# Nanobody variants against a Thermotogae DUF1659 domain-containing protein

The site on this DUF1659 domain-containing protein from Thermotogae posed a mixed chemical problem. It spanned strand, loop and helix, with hydrophobic side chains among polar and charged ones, so a binder had to cover the former without burying the latter unpaired.

Target sequence: MATKLSAGEKVRIGFDYGLDANGKKIIKRKSFTIMPGATDDQVYTASNNFASLCEKPLLKIEKIENYELQA

Starting nanobody sequence: ELQLVESGGGLVQAGGSLTVSCAASGDLSRYSLLGWSRQAPGKERELVAEIVDGVGPDYADTVKGRFTISRDNAKNTLYLQMNSLKPEDTAMYYCAAKKRFRGKLHLHWGQGTQVTVSG

Modelled complex:
């Protein structure tokens, strides 16, 4: 039976950069490593603080969890 | 009015390590984004590393795995630990602090510290 060991977490913050020449949506993302012990509320607050520094509209905030599988 | 003063630059051989520091005259915890940028001669200033208020760092691909940004709130100081230095890392290194207050963007830069990697 394999167990999973956390291998780090990141937050990915997506911004609306408008449309390209073909009318397709341009989304640009900025990622940060989540510090050990940070809660989802802390991550959400920090992400919104970062977004407030940007001129482009915030689209979404994603948390990415990574795991190593071990025996 | 926030003042940022970088220090710790110098000449180092390729493969070596160096830590640069950024001392602040005001409370860095009031700034949402802290970071380091660098400018090599004849090139545009590029972002090296930045940290968001309590969440953690992001790095330029060219330095990922070699550089570590950190801060010491008690000393009101931002650091950049640079390992496995390459001649391509030669640049003036600038620290920055950014916040939005009452609808205005406040961005502060230091004067820079020179890092030169030989060999």
């Amino acid at each position: 039976m394999a167990t999973k060991l956390s291998a780090g977490e990141k937050v990915r913050i997506g911004f609306d950069y408008g449309l390209d020449a073909n009318g397709k949506k341009i989304i640009k993302r900025k990622s940060f490593t989540i510090m050990p012990g940070a809660t989802d509320d802390q991550v959400y607050t920090a992400s919104n603080n970062f977004a407030s520094l940007c001129e482009k509209p915030l689209l979404k905030i994603e948390k990415i969890e990574n795991y190593e599988l071990q025996a | 009015e926030l003042q940022l003063v970088e220090s710790g630059g110098g000449l180092v051989q390729a493969g070596g390590s160096l830590t640069v520091s950024c001392a602040a005259s005001g409370d860095l915890s009031r700034y949402s984004l802290l970071g380091w940028s660098r400018q090599a001669p004849g090139k545009e200033r590029e972002l090296v590393a930045e940290i968001v208020d309590g969440v953690g760092p992001d790095y330029a691909d060219t330095v990922k795995g070699r550089f570590t940004i950190s801060r010491d709130n008690a000393k009101n100081t931002l650091y950049l630990q640079m390992n496995s230095l390459k001649p391509e890392d030669t640049a003036m290194y600038y620290c920055a602090a950014k916040k939005r207050f009452r609808g205005k963007l406040h961005l502060h830069w230091g004067q820079g510290t020179q890092v030169t990697v030989s060999g």

All structures and effects on binding were computed rather than measured. Each variant was compared with the parent sequence, meaning the best design at that point. Residues are numbered sequentially along each chain, not by an antibody scheme.

## 1. L33Y

Swapped into CDR1 of the parent sequence, L33Y impaired predicted binding. Neither design could be placed reliably on the target, so contacts could not explain the cost of the larger, aromatic side chain. Leucine was kept.

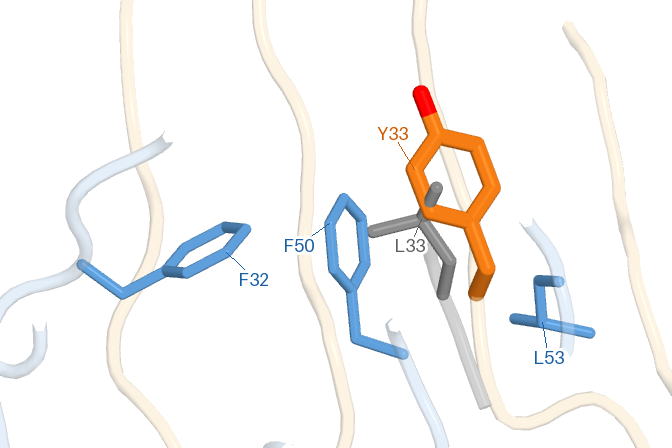
L33Y with target Phe32, Phe50 and Leu53, showing the old side chain in gray, the new one in orange and target residues in blue. Each close-up shows one of several predicted models, with close polar atoms joined by dashes; some don't hold up in repeat predictions, and the text doesn't count them.

## 2. P57T

The thing to know about P57T, in CDR2, is that it greatly strengthened the modelled interaction. The previously uncertain placement became well defined, with binder Thr57 lying against target Met35 and forming a backbone-to-backbone hydrogen bond with target Thr33. Proline lacks an amide hydrogen and restricts the backbone, so replacing it probably let this segment pair with the target strand. P57T was carried forward.

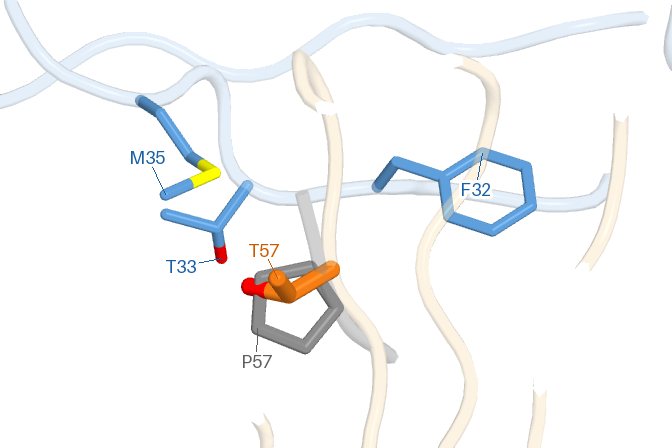
P57T with target Phe32, Thr33 and Met35.

## 3. G54M

As for G54M, in CDR2, the nanobody ended up with better predicted binding. Like the glycine, binder Met54 only grazed target Met35. Elsewhere, binder Ile51 gained contact with target Met35 and binder Val55 with target Val43 and Ala46, while binder Asp53 lost its packing against target Asn49. The benefit may therefore have come indirectly, through the shape of the loop. G54M joined the parent sequence.

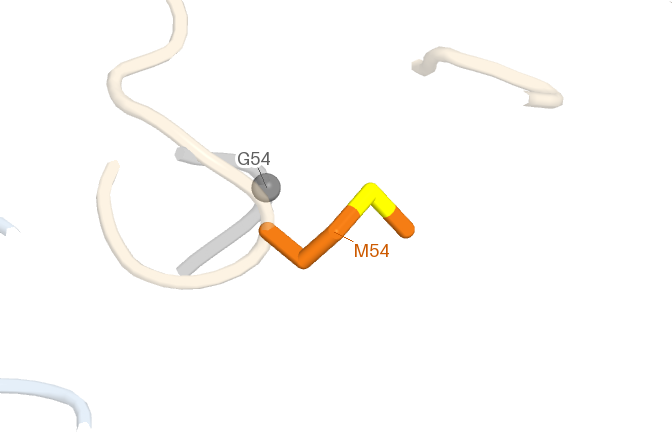
G54M, with no target residue close enough to be drawn.

## 4. G56N

With G56N, in CDR2, computed binding went down. Binder Gly56 had only brushed target Phe32, Thr33 and Met35, whereas asparagine rested on Phe32 and hydrogen-bonded to target Ser47. Binder Val52 also reached target Phe50, and binder Thr57 added a hydrogen bond to the backbone of target Thr33.

However, binder Leu33, Ile51 and Val55 lost their packing against target Phe50, Met35 and Ala46, respectively. Those losses, or the cost of burying an amide in largely nonpolar surroundings, may have outweighed the gains. The substitution was dropped.

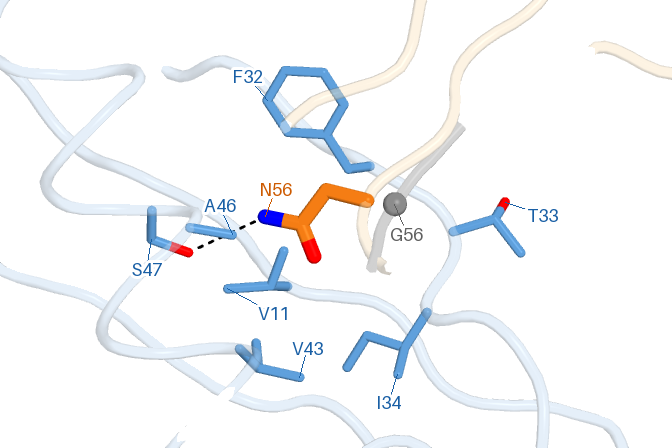
G56N with target Val11, Phe32, Thr33, Ile34, Val43, Ala46 and Ser47.

## 5. D58V

The D58V variant fell far short of the parent sequence in predicted binding. In CDR2, Asp58 had formed a salt bridge with target Lys30 and leaned on target Phe32. With valine, no reliable binding mode emerged, plausibly because the lysine lost a charged partner. Aspartate stayed.

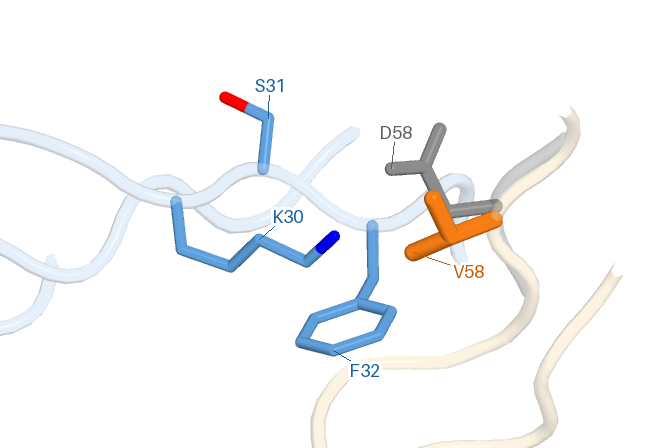
D58V laid onto the parent's pose, with target Lys30, Ser31 and Phe32.

## 6. R100S

It seemed that R100S, in CDR3, was inconsequential for predicted binding. Binder Arg100 had hydrogen-bonded to the backbone of target Ser52, and serine sat against that same residue instead. The arginine's hydrogen bond thus appeared dispensable, but the substitution was not adopted.

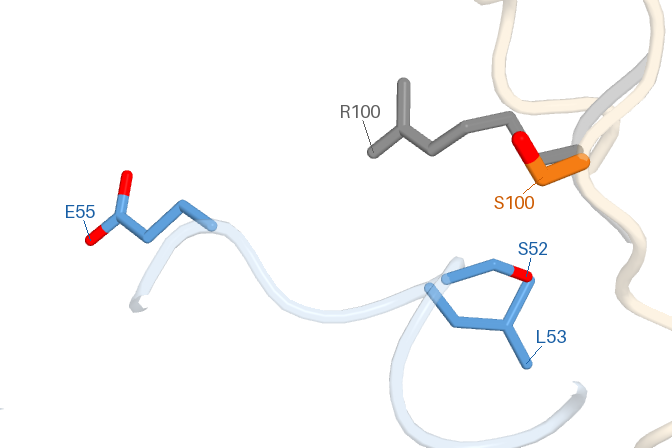
R100S with target Ser52, Leu53 and Glu55.

## 7. K99R

Introduced into CDR3, K99R did not appreciably alter modelled binding. Both lysine and arginine made only glancing contact with target Leu53, as might be expected of a peripheral position, and the charge was preserved. The parent sequence stood.

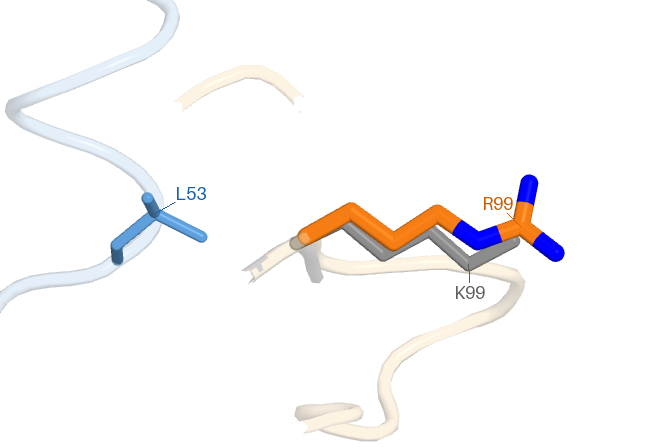
K99R with target Leu53.

## 8. V52Y

The main point about V52Y, in CDR2, is that it weakened the predicted interaction. Binder Val52 had nestled against target Phe32 and Ala46. Tyrosine instead touched target Lys30, Phe32 and Phe50 and hydrogen-bonded to the lysine. Meanwhile, binder Ile51, Val55 and Asp58 lost their packing against target Met35, Ala46 and Phe32, respectively, suggesting that the bulky ring displaced its neighbors. Valine was retained.

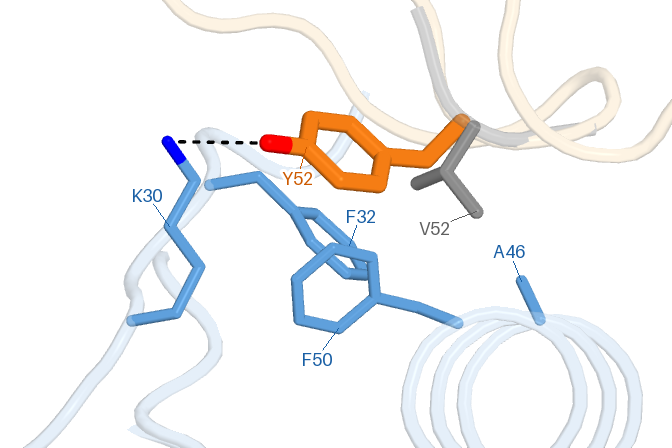
V52Y with target Lys30, Phe32, Ala46 and Phe50.

## 9. K98G

As for K98G, in CDR3, the nanobody was predicted to bind far worse. Binder Lys98 had lain against target Leu53, and the glycine variant had no dependable placement. Removing the lysine's long aliphatic stem may have both uncovered the leucine and loosened the loop. Lysine was kept.

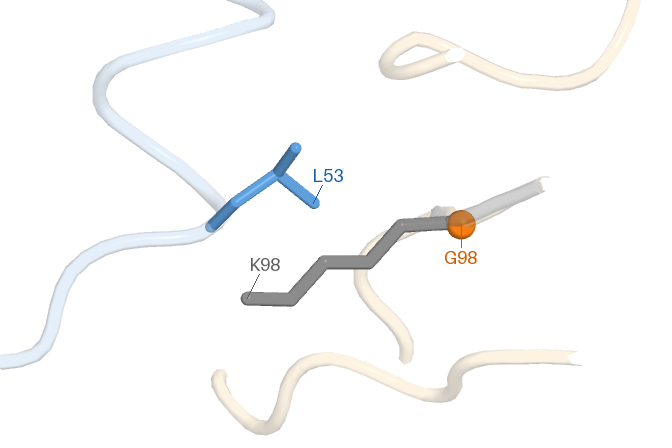
K98G laid onto the parent's pose, with target Leu53.

## 10. R100D

Computed binding dropped sharply with R100D. The CDR3 arginine had reached the backbone of target Ser52, but aspartate left the whole complex uncertain. Since serine had been tolerated here, the negative charge was a likelier cause than the loss of arginine, perhaps through repulsion from nearby target Glu55. The variant was set aside.

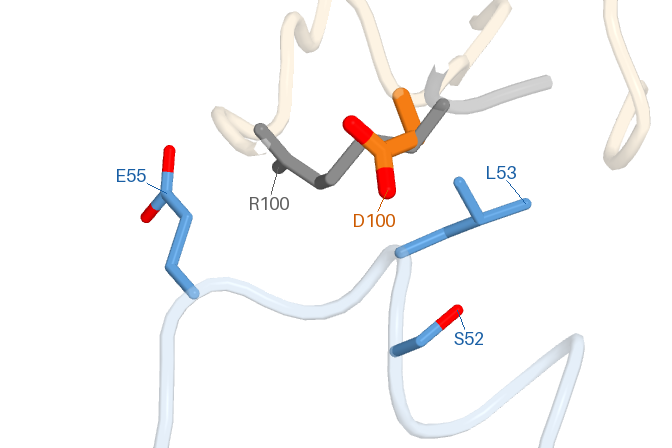
R100D with target Ser52, Leu53 and Glu55.

## 11. R100E

The R100E variant's predicted binding underperformed that of the parent sequence by a wide margin. Where the CDR3 arginine had bonded to target Ser52, glutamate gave no trustworthy arrangement. A longer acid thus fared like the shorter one, reinforcing the inference that charge was the problem. Arginine remained.

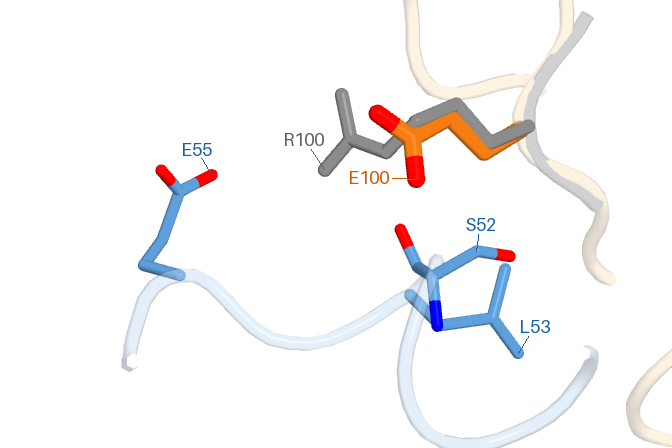
R100E laid onto the parent's pose, with target Ser52, Leu53 and Glu55.

## 12. E50Y

Placed in CDR2, E50Y appeared highly unfavorable to modelled binding. Binder Glu50 had formed a salt bridge with target Lys30, and the tyrosine variant could not be positioned with confidence. Together with D58V, this suggested that the lysine needed both acidic partners, although the ring's bulk may also have mattered. Glutamate stayed.

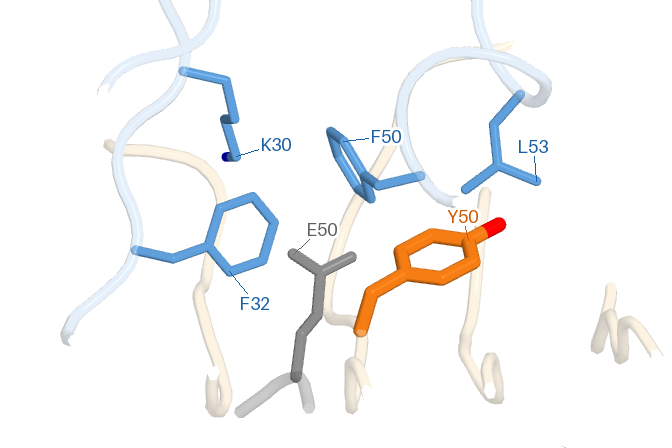
E50Y with target Lys30, Phe32, Phe50 and Leu53.

## 13. L33F

Swapped into CDR1, L33F severely impaired predicted binding. Phenylalanine met target Phe50 and Leu53 just as leucine had. However, binder Val52 traded target Ala46 for Phe50, and binder Leu105 lost its contact with target Leu53. Since tyrosine had also fared worse here, an aromatic ring may have been too large or rigid for the space. Leucine was retained.

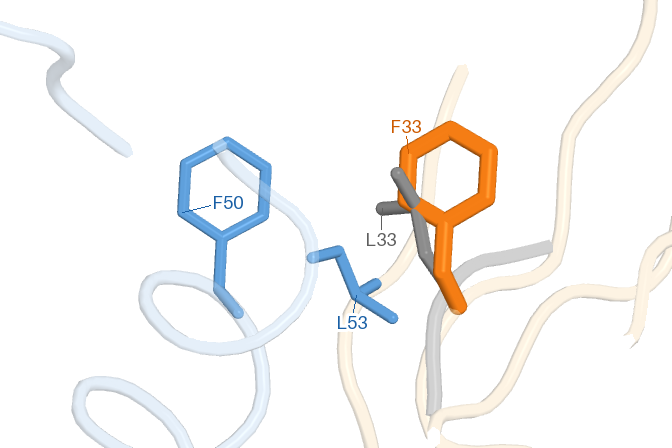
L33F with target Phe50 and Leu53.

## 14. G56L

The thing to know about G56L, in CDR2, is that it strengthened the computed interaction. Where glycine had skimmed the surface, leucine settled against target Val11, Phe32, Ile34 and Ala46. Binder Val52 gained contact with target Phe50, while binder Ile51 eased away from target Met35. The contrast with the similarly sized asparagine suggested that this patch between strands and helix preferred a nonpolar occupant. G56L was carried forward.

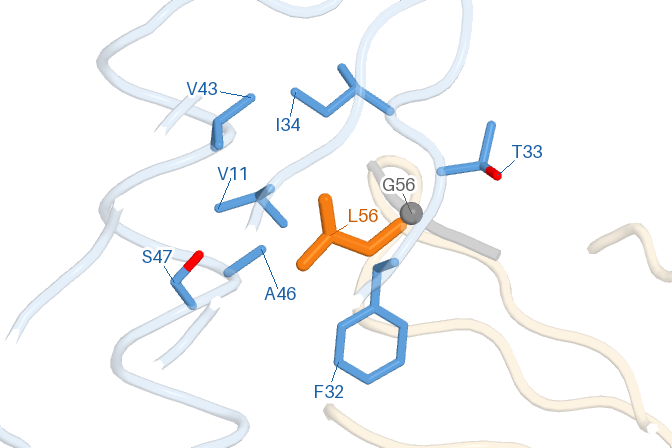
G56L with target Val11, Phe32, Thr33, Ile34, Val43, Ala46 and Ser47.

## 15. R30A

As for R30A, in CDR1, the nanobody was expected to bind about as well as before. Neither arginine nor alanine kept up any contact with the target, which probably explained why losing the charge mattered so little. The parent sequence was unchanged.

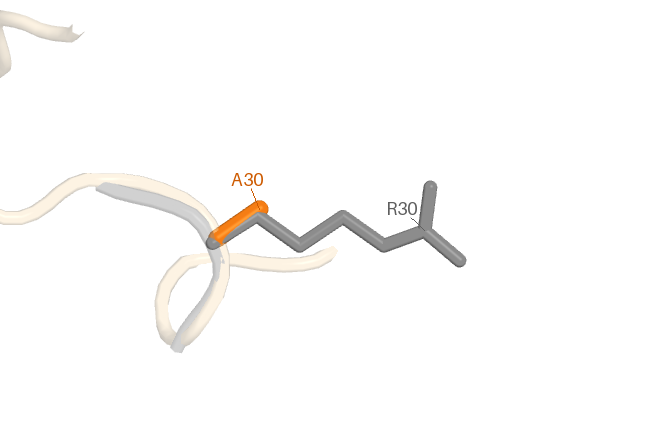
R30A, with no target residue close enough to be drawn.

## 16. H106D

With H106D, in CDR3, predicted binding stayed put. Neither side chain engaged the target consistently. The tolerance of an acid here suggested that the penalty at binder position 100 was local, rather than a matter of overall charge. Histidine was kept.

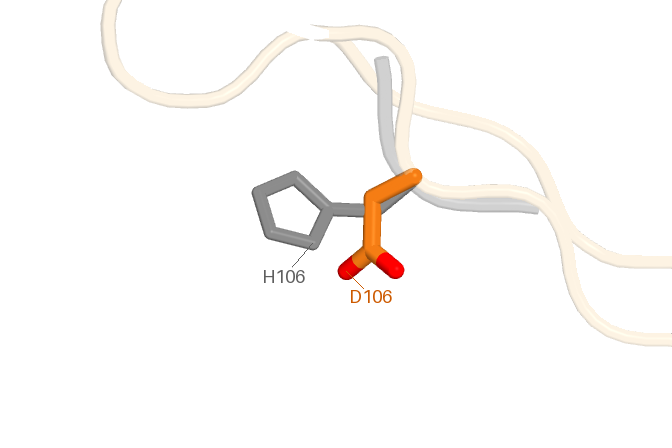
H106D, with no target residue close enough to be drawn.

## 17. I51V

The I51V variant's modelled binding paralleled that of the parent sequence. At this CDR2 position, both isoleucine and valine only brushed target Met35, so shortening the side chain apparently cost little. The substitution was not adopted.

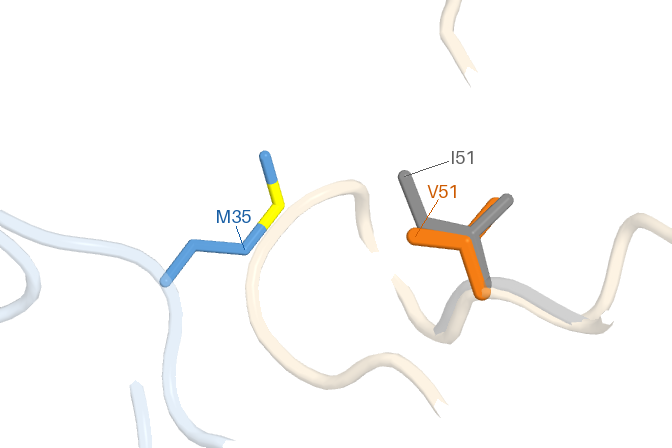
I51V with target Met35.

## What this target wants from a binder

The best design of the series combined G54M, G56L and P57T. It had a confidently modelled interface and far better predicted binding than the start.

Final sequence: ELQLVESGGGLVQAGGSLTVSCAASGDLSRYSLLGWSRQAPGKERELVAEIVDMVLTDYADTVKGRFTISRDNAKNTLYLQMNSLKPEDTAMYYCAAKKRFRGKLHLHWGQGTQVTVSG

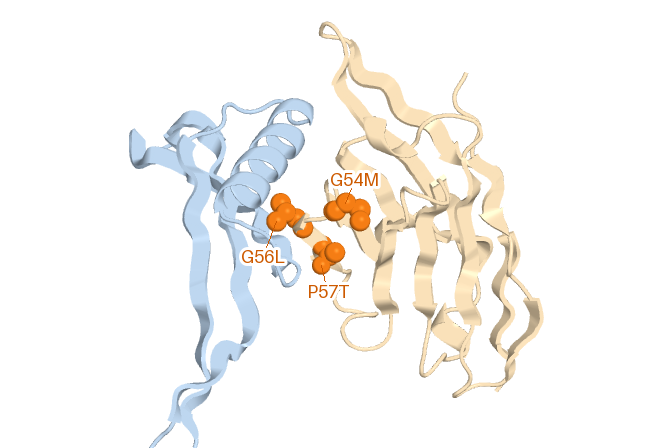
The whole final complex, with the target in pale blue, the binder in pale orange and the G54M, G56L and P57T side chains as orange spheres.

The predictions favored an interface carried mainly by CDR2. Binder Val55 and Thr57 paired backbone to backbone with target Met35 and Thr33, respectively, while the acids Glu50 and Asp58 on the binder both formed salt bridges with target Lys30. Aliphatic side chains suited the hydrophobic surface: binder Leu56 covered target Val11, Phe32, Ile34 and Ala46, and binder Val52 met target Phe32, Ala46 and Phe50. Methionine was preferred to glycine at binder position 54, despite little direct contact.

Along the helix, the predictions favored binder Leu33 against target Phe50 and Leu53, with binder Lys98 and Leu105 also covering that target leucine. Binder Ser32 and Asp53 engaged target Asn49, although neither was varied.

On the binder, the predictions argued against proline at 57, asparagine at 56, aromatic rings at 33 or 52, glycine at 98, an acid at 100, and the loss of either acid at 50 or 58. They tolerated serine at 100 and the substitutions tried at 30, 51, 99 and 106, making these the likeliest places to tune other properties.